The starting design is a 67-residue helical minibinder aimed at a FIVAR domain-containing protein from Staphylococcus aureus. Its second and third helices lie against a target helix and reach a nearby proline-containing loop.

Target sequence: KAQVTSAGRVSAANGVEHTATELNTAMTALKRAIADKAETKASGNYVNVDANKRQAYDEKVTAAENIVSGTPTPTLTPSDVTNAETQVTNAKTQLNGNHNLEVAKQ

Starting design: SEEEADALIEERVAELMPDYSEEDQERAERAARIVVEGYGPDNPNAGTLIQQFILLVREALEQAAAN

Binder I34, V35 and F53 cover the target helix around A20 and L23, while binder Y39, N45 and L49 meet the target loop around P74. Binder D24 and R30 form salt bridges with target R9 and E17.

All structures and binding effects here are predictions from computer-built interfaces, not measurements. Each round changes the parent, the best design so far, and changes always name binder residues.

## Round 1

R27 rests against target V10 and A13, and I34 against target E17, A20, T21 and N24. What do R27H and I34V do?

Result: Predicted affinity is essentially unchanged, and the parent stays. H27 gives up target V10 but hydrogen-bonds to E17, which the shorter V34 no longer reaches. These shifts may offset each other.

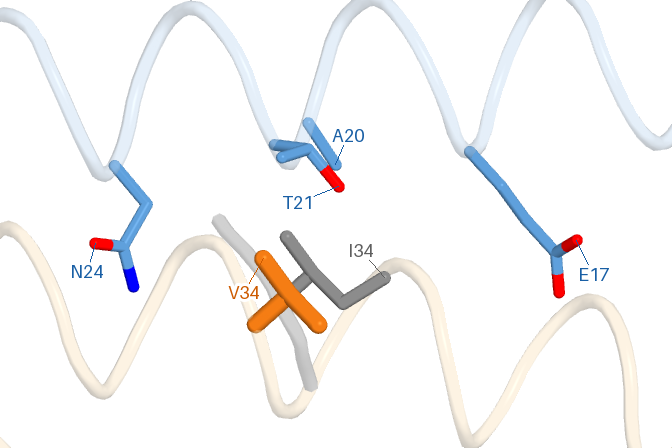
I34V beside target E17, A20, T21 and N24, with the old side chain gray, the new one orange and target residues blue. Each close-up shows one of several predicted models, with close polar atoms joined by dashes; the description keeps to bonds found in a majority of the models.

## Round 2

N45, in a binder loop, hydrogen-bonds to the backbone of target S69 and G70 and touches P74. How does the longer amide of N45Q fare?

Result: The modelled interface improves, and N45Q is carried forward. Q45 lies against target G70 and P74 without those hydrogen bonds. Extra reach may suit this site, though the contacts alone do not explain the gain.

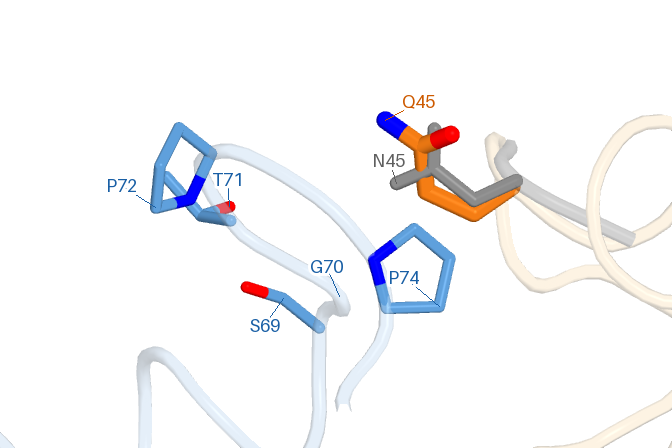
N45Q with target S69, G70, P72 and P74.

## Round 3

I34 covers target A20 and its neighbors, G40 grazes target K31, and T48 touches target P74. What follows from I34N, G40K and T48W?

Result: A large predicted loss leaves the parent in place. N34 hydrogen-bonds to target T21 but loses packing on E17 and N24. K40 remains marginal, and W48 adds target L76. Losing the hydrophobic side chain at 34 is one possible cause among these changes.

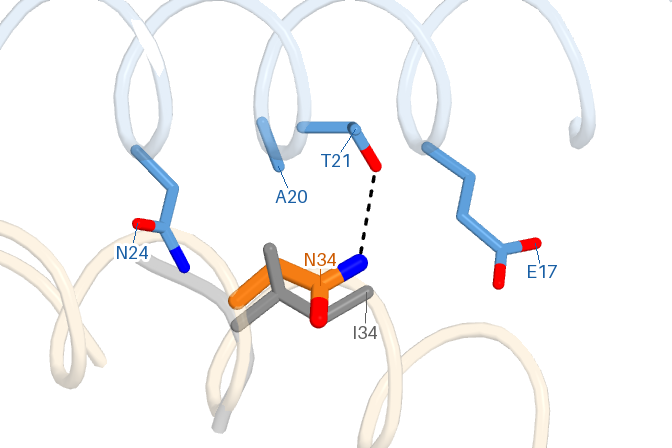
I34N with target E17, A20, T21 and N24.

## Round 4

V35 sits against target L23, and G40 only brushes target K31. How does the added bulk of V35L and G40Y play out?

Result: The pair is predicted to impair binding and is dropped. L35 keeps target L23, and Y40 meets target K31 and V68. However, binder Y39 loses target L23 and binder Q45 loses target P74, suggesting that the larger side chains displace their neighbors.

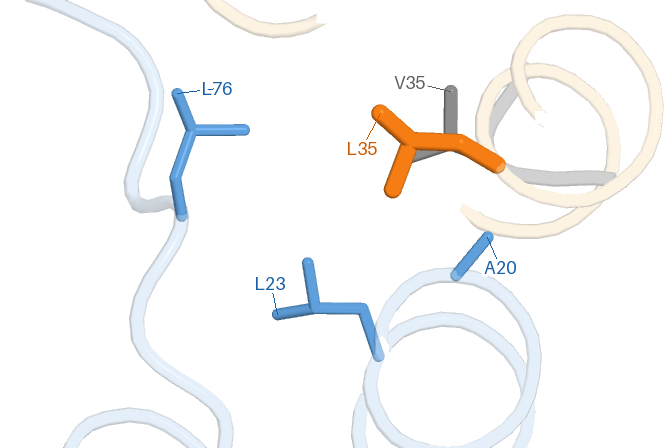
V35L with target A20, L23 and L76.

## Round 5

L49, on the binder's third helix, lies against target P74. What is the effect of L49N?

Result: Predicted affinity decreases sharply, so leucine stays. N49 still touches target P74, but a polar amide is probably a poor partner for the nonpolar proline ring and costly to shield from water.

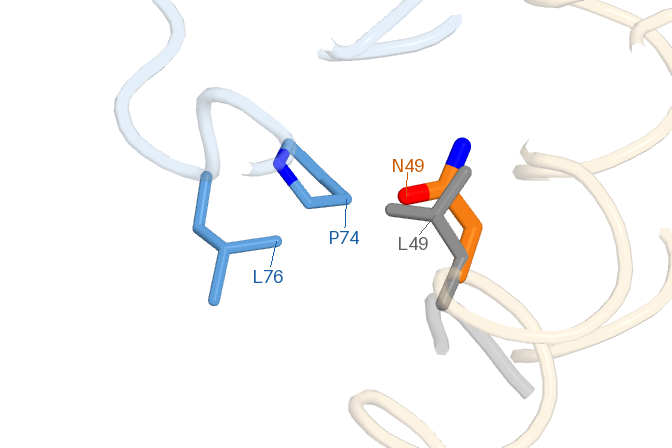
L49N with target P74 and L76.

## Round 6

E37 skims target N24. Y39 nestles against target L23, M27 and P74 and hydrogen-bonds to the backbone of T75. What happens with E37I and Y39L?

Result: The modelled interface deteriorates badly, and the parent stands. I37 remains peripheral, while L39 keeps only its backbone hydrogen bond to target K31. Losing tyrosine's ring and hydroxyl is the likelier cause.

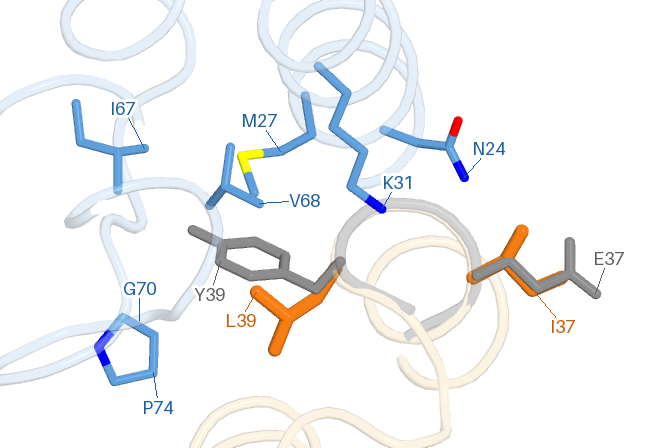
Y39L and E37I with target N24, M27, K31 and P74.

## Round 7

Y39 links the target's helix and loop, F53 covers target V16, T19, A20 and L23, and A60 touches target A12. How do Y39H, F53L and A60S fare?

Result: They bring a large predicted loss and are discarded. H39 retains target L23 and M27 but misses P74 and T75, while L53 and S60 make only glancing contact. All three lose contacts, so the blame cannot be assigned.

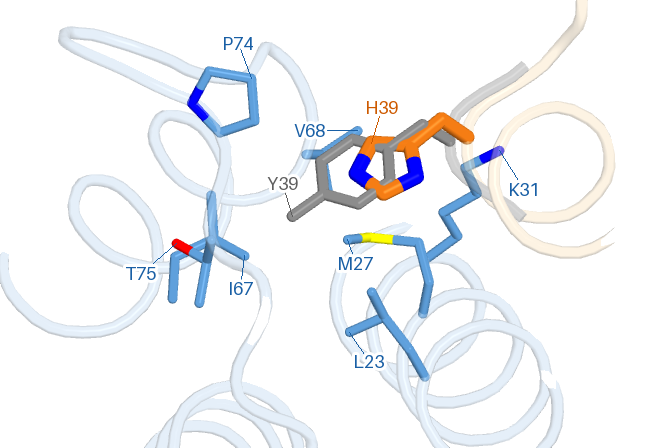
Y39H with target L23, M27, P74 and T75.

## Round 8

D24 forms a salt bridge with target R9, and G38's backbone hydrogen-bonds to target K31. What do D24Q and G38T do?

Result: Predicted affinity decreases, and neither is kept. Q24 has no steady partner. T38 meets target L23, N24 and M27 but loses the K31 bond, and binder I34 loses its backbone bond to target N24. A branched side chain may crowd this close approach.

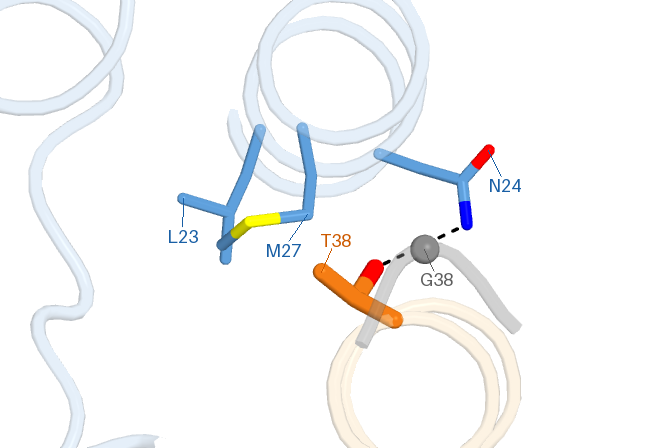
G38T with target L23, N24 and M27.

## Round 9

A31 sits at the fringe of target V16, E17 and A20, while Q45 rests on target G70 and P74. What comes of A31I and Q45K?

Result: Together they are predicted to improve binding, and both enter the parent. I31 reaches target E17, and K45 adds hydrogen bonds to the backbone of target G70 and P72, plausibly because its amine suits exposed carbonyls. Binder R27 also takes over the target E17 salt bridge from binder R30. Either change could drive the gain.

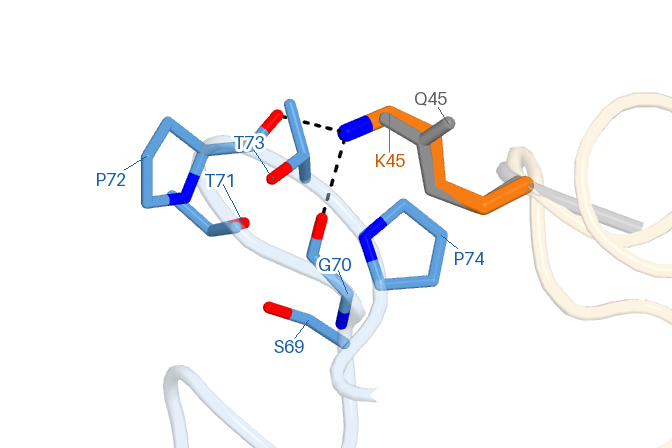
Q45K with target G70, P72 and P74.

## Round 10

E37 grazes target N24, G38 bonds through its backbone to target K31, and A46 has no steady contact. What is the effect of E37A, G38A and A46I?

Result: The modelled interface deteriorates, so the parent is retained. A37 and I46 add little contact. A38 meets target N24 and M27, but binder Y39 loses its backbone bond to target K31. Even a methyl group at 38 may be intrusive, though it is not tested alone.

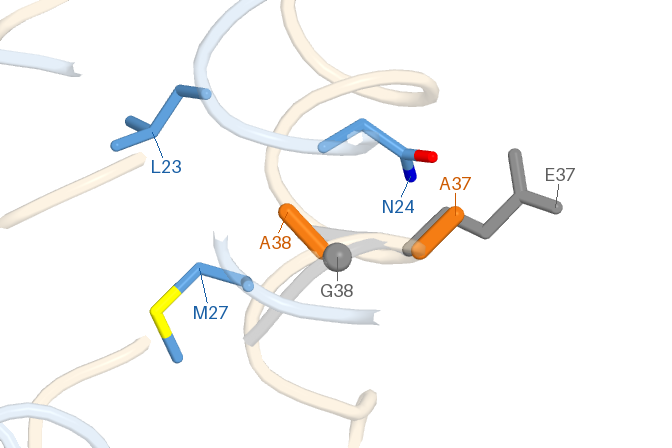
G38A and E37A with target L23, N24 and M27.

## Round 11

E2 has no steady target partner, T48 touches target P74, and F53 spans target V16, T19, A20 and L23. How do E2R, T48E and F53Q fare?

Result: Predicted binding holds level, and the parent stays. R2 makes no steady contact, E48 keeps target P74, and Q53 touches the target only lightly. Binder I31 and V35 pick up target V16 and L23, perhaps compensating for the missing ring.

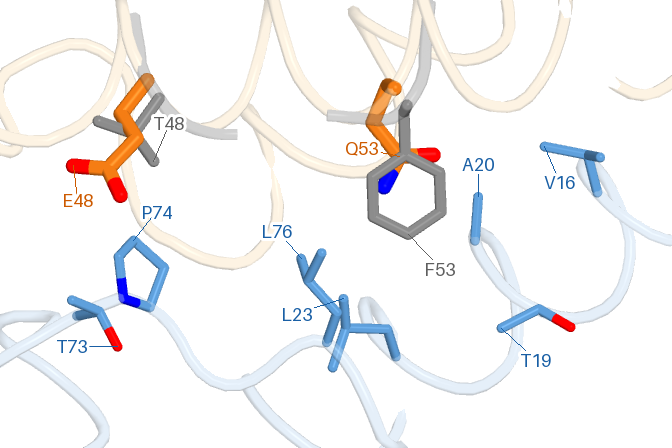
F53Q and T48E with target V16, A20, L23 and P74.

## Round 12

L49 rests on target P74. What does the much larger ring system of L49W do here?

Result: It is predicted to impair binding, and leucine remains. W49 touches target G70 and P74, but binder K45 loses its hold on P74. Taken with L49N, this suggests a site suited to a medium-sized hydrophobic side chain.

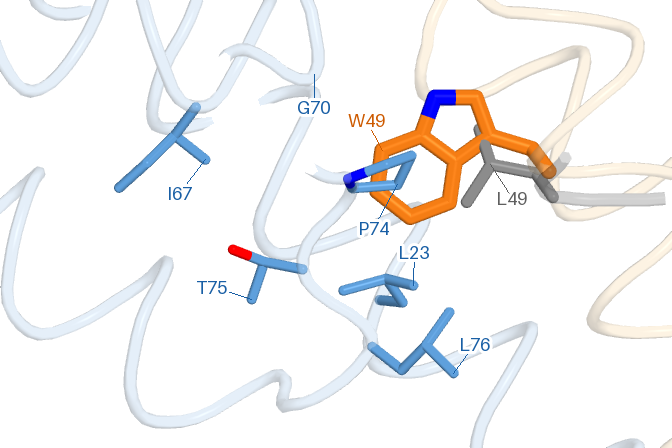
L49W with target G70, P74 and L76.

## Round 13

V35 contacts target A20, P44 brushes target S69, and V57 contacts target V16. What follows from V35H, P44L and V57R?

Result: The predicted loss is large, and the variant is set aside. It cannot be placed reliably on the target, so its contacts are unknown. Larger polar groups may disrupt the valines' nonpolar packing, or removing proline may loosen the binder loop.

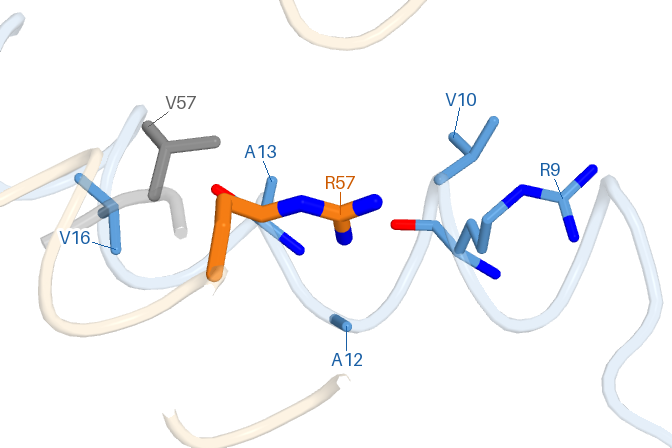
V57R, laid onto the parent's pose, with target A12, A13 and V16.

## Round 14

E37 skims target N24, T48 meets target P74, and F53 covers the target helix around A20. What happens when E37A accompanies T48E and F53Q?

Result: Predicted affinity increases, and all three are carried forward. A37 and Q53 touch only lightly, and E48 keeps target P74. Binder R30 regains its salt bridge with target E17, and binder I31 reaches target V16. Comparison with round 11 points to E37A, or to leaving E2 intact, but the contacts at 37 offer no explanation.

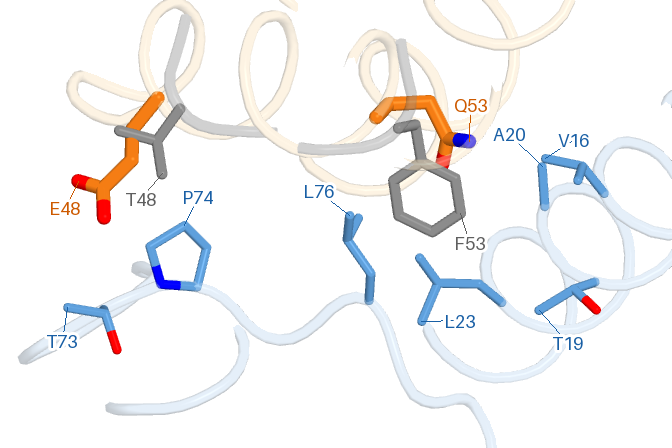
F53Q and T48E with target V16, A20, L23 and P74.

## Round 15

A37 grazes target N24, and A64, late in the third helix, sits against target G8. How do A37S and A64L fare?

Result: The modelled interface deteriorates sharply, and both are rejected. S37 remains marginal. L64 spreads over target G8, R9 and A12, while binder V35 and L56 lose target L76. Leucine may wedge the helices apart, although an effect of serine cannot be excluded.

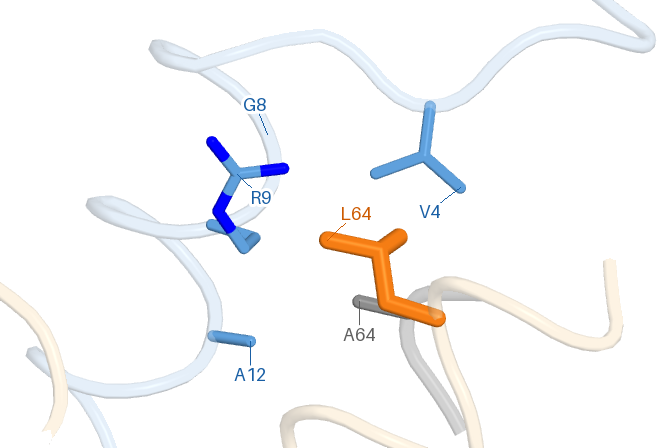
A64L with target G8, R9 and A12.

## Round 16

D24 pairs with target R9, while the terminal N67 has no steady contact. What do D24S and N67D do?

Result: There is no clear predicted change, and the parent stays. Neither new residue holds the target. The salt bridge seems dispensable, which makes G38T the likelier cause of the loss in round 8.

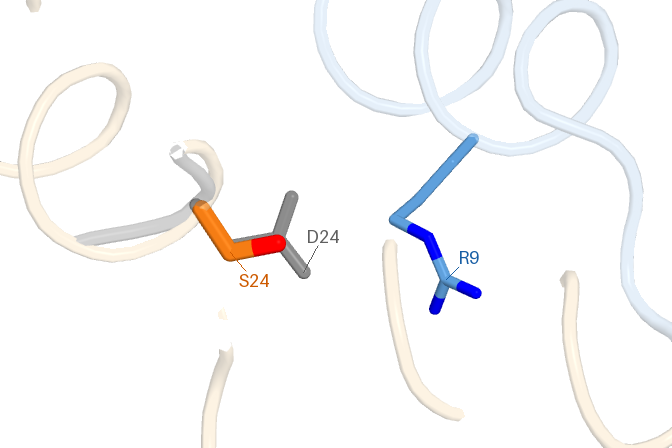
D24S with target R9.

## Round 17

Q52 and L56, a helical turn apart, both touch target L76. What comes of Q52M and L56V?

Result: A predicted gain makes this the new parent. M52 spans target P74 and L76, V56 meets target V16, and binder E23 gains a salt bridge with target R9. Methionine's flexible nonpolar chain plausibly suits the loop, but its share cannot be separated from valine's.

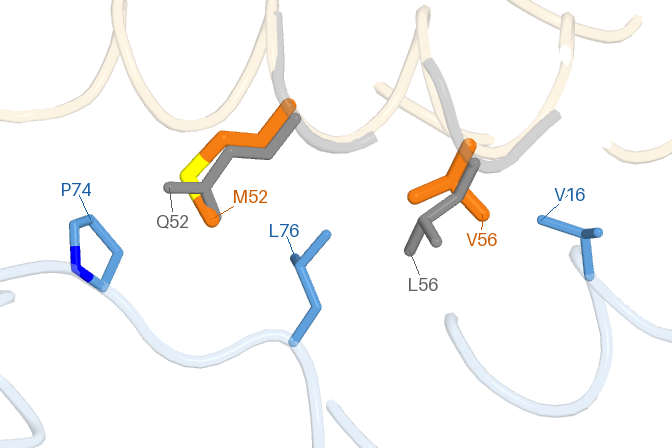
Q52M and L56V with target V16, P74 and L76.

## Round 18

A37 brushes target N24. Y39 lies against target M27, V68 and P74 and hydrogen-bonds to the backbone of T75. How do A37F and Y39H fare?

Result: Predicted affinity decreases, and the parent is kept. F37 remains peripheral. H39 holds target M27 and K31 but loses V68, P74 and T75, probably because histidine lacks tyrosine's reach.

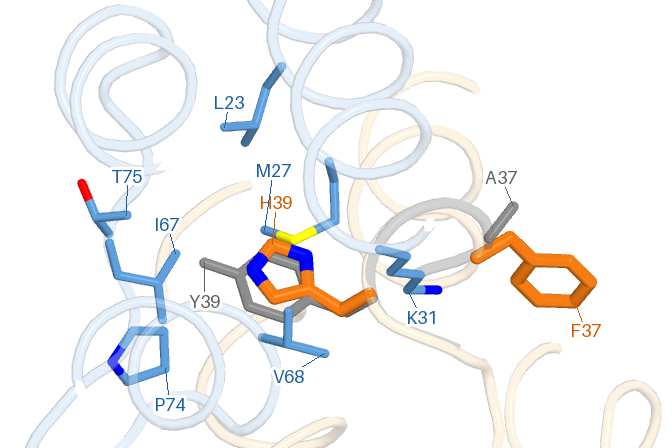
Y39H and A37F with target M27, V68, P74 and T75.

## What the predictions favor

The best design comes from round 17 and carries A31I, E37A, N45K, T48E, Q52M, F53Q and L56V. Its interface is confidently modelled, and its predicted binding is far better than that of the starting design.

Final design: SEEEADALIEERVAELMPDYSEEDQERAERIARIVVAGYGPDNPKAGELIQMQILVVREALEQAAAN

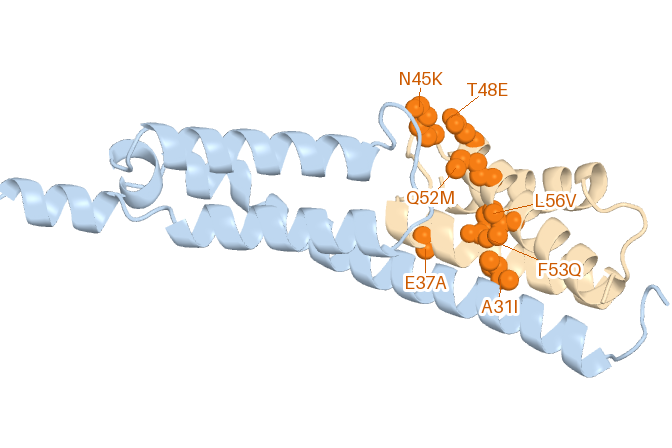
The final complex, with the target pale blue, the binder pale orange and side chains that differ from the start as orange spheres.

At the target loop around P74 and L76, the predictions favor nonpolar cover and hydrogen bonds to the backbone. Binder L49 has the most direct support, since both a polar and a bulky replacement bring predicted losses. Tyrosine at 39 links this loop to the target helix, and every variant lacking it fares worse, though always alongside other changes. A long hydrogen-bond donor such as lysine at 45 and methionine at 52 both feature in predicted gains.

Along the target helix from V16 to N24, the favored design uses modest hydrophobic side chains at binder 31, 34, 35 and 56. Binder R27 and R30 complement target E17, while the ring at 53 and the salt bridge from 24 appear replaceable.

The predictions argue against polar residues at 49 and, less certainly, at 34, and against added bulk at 35, 38, 49 and 64. Glycine at 38 and alanine at 64 probably let the two proteins sit close, and extra contacts from larger residues there accompany losses elsewhere in the interface.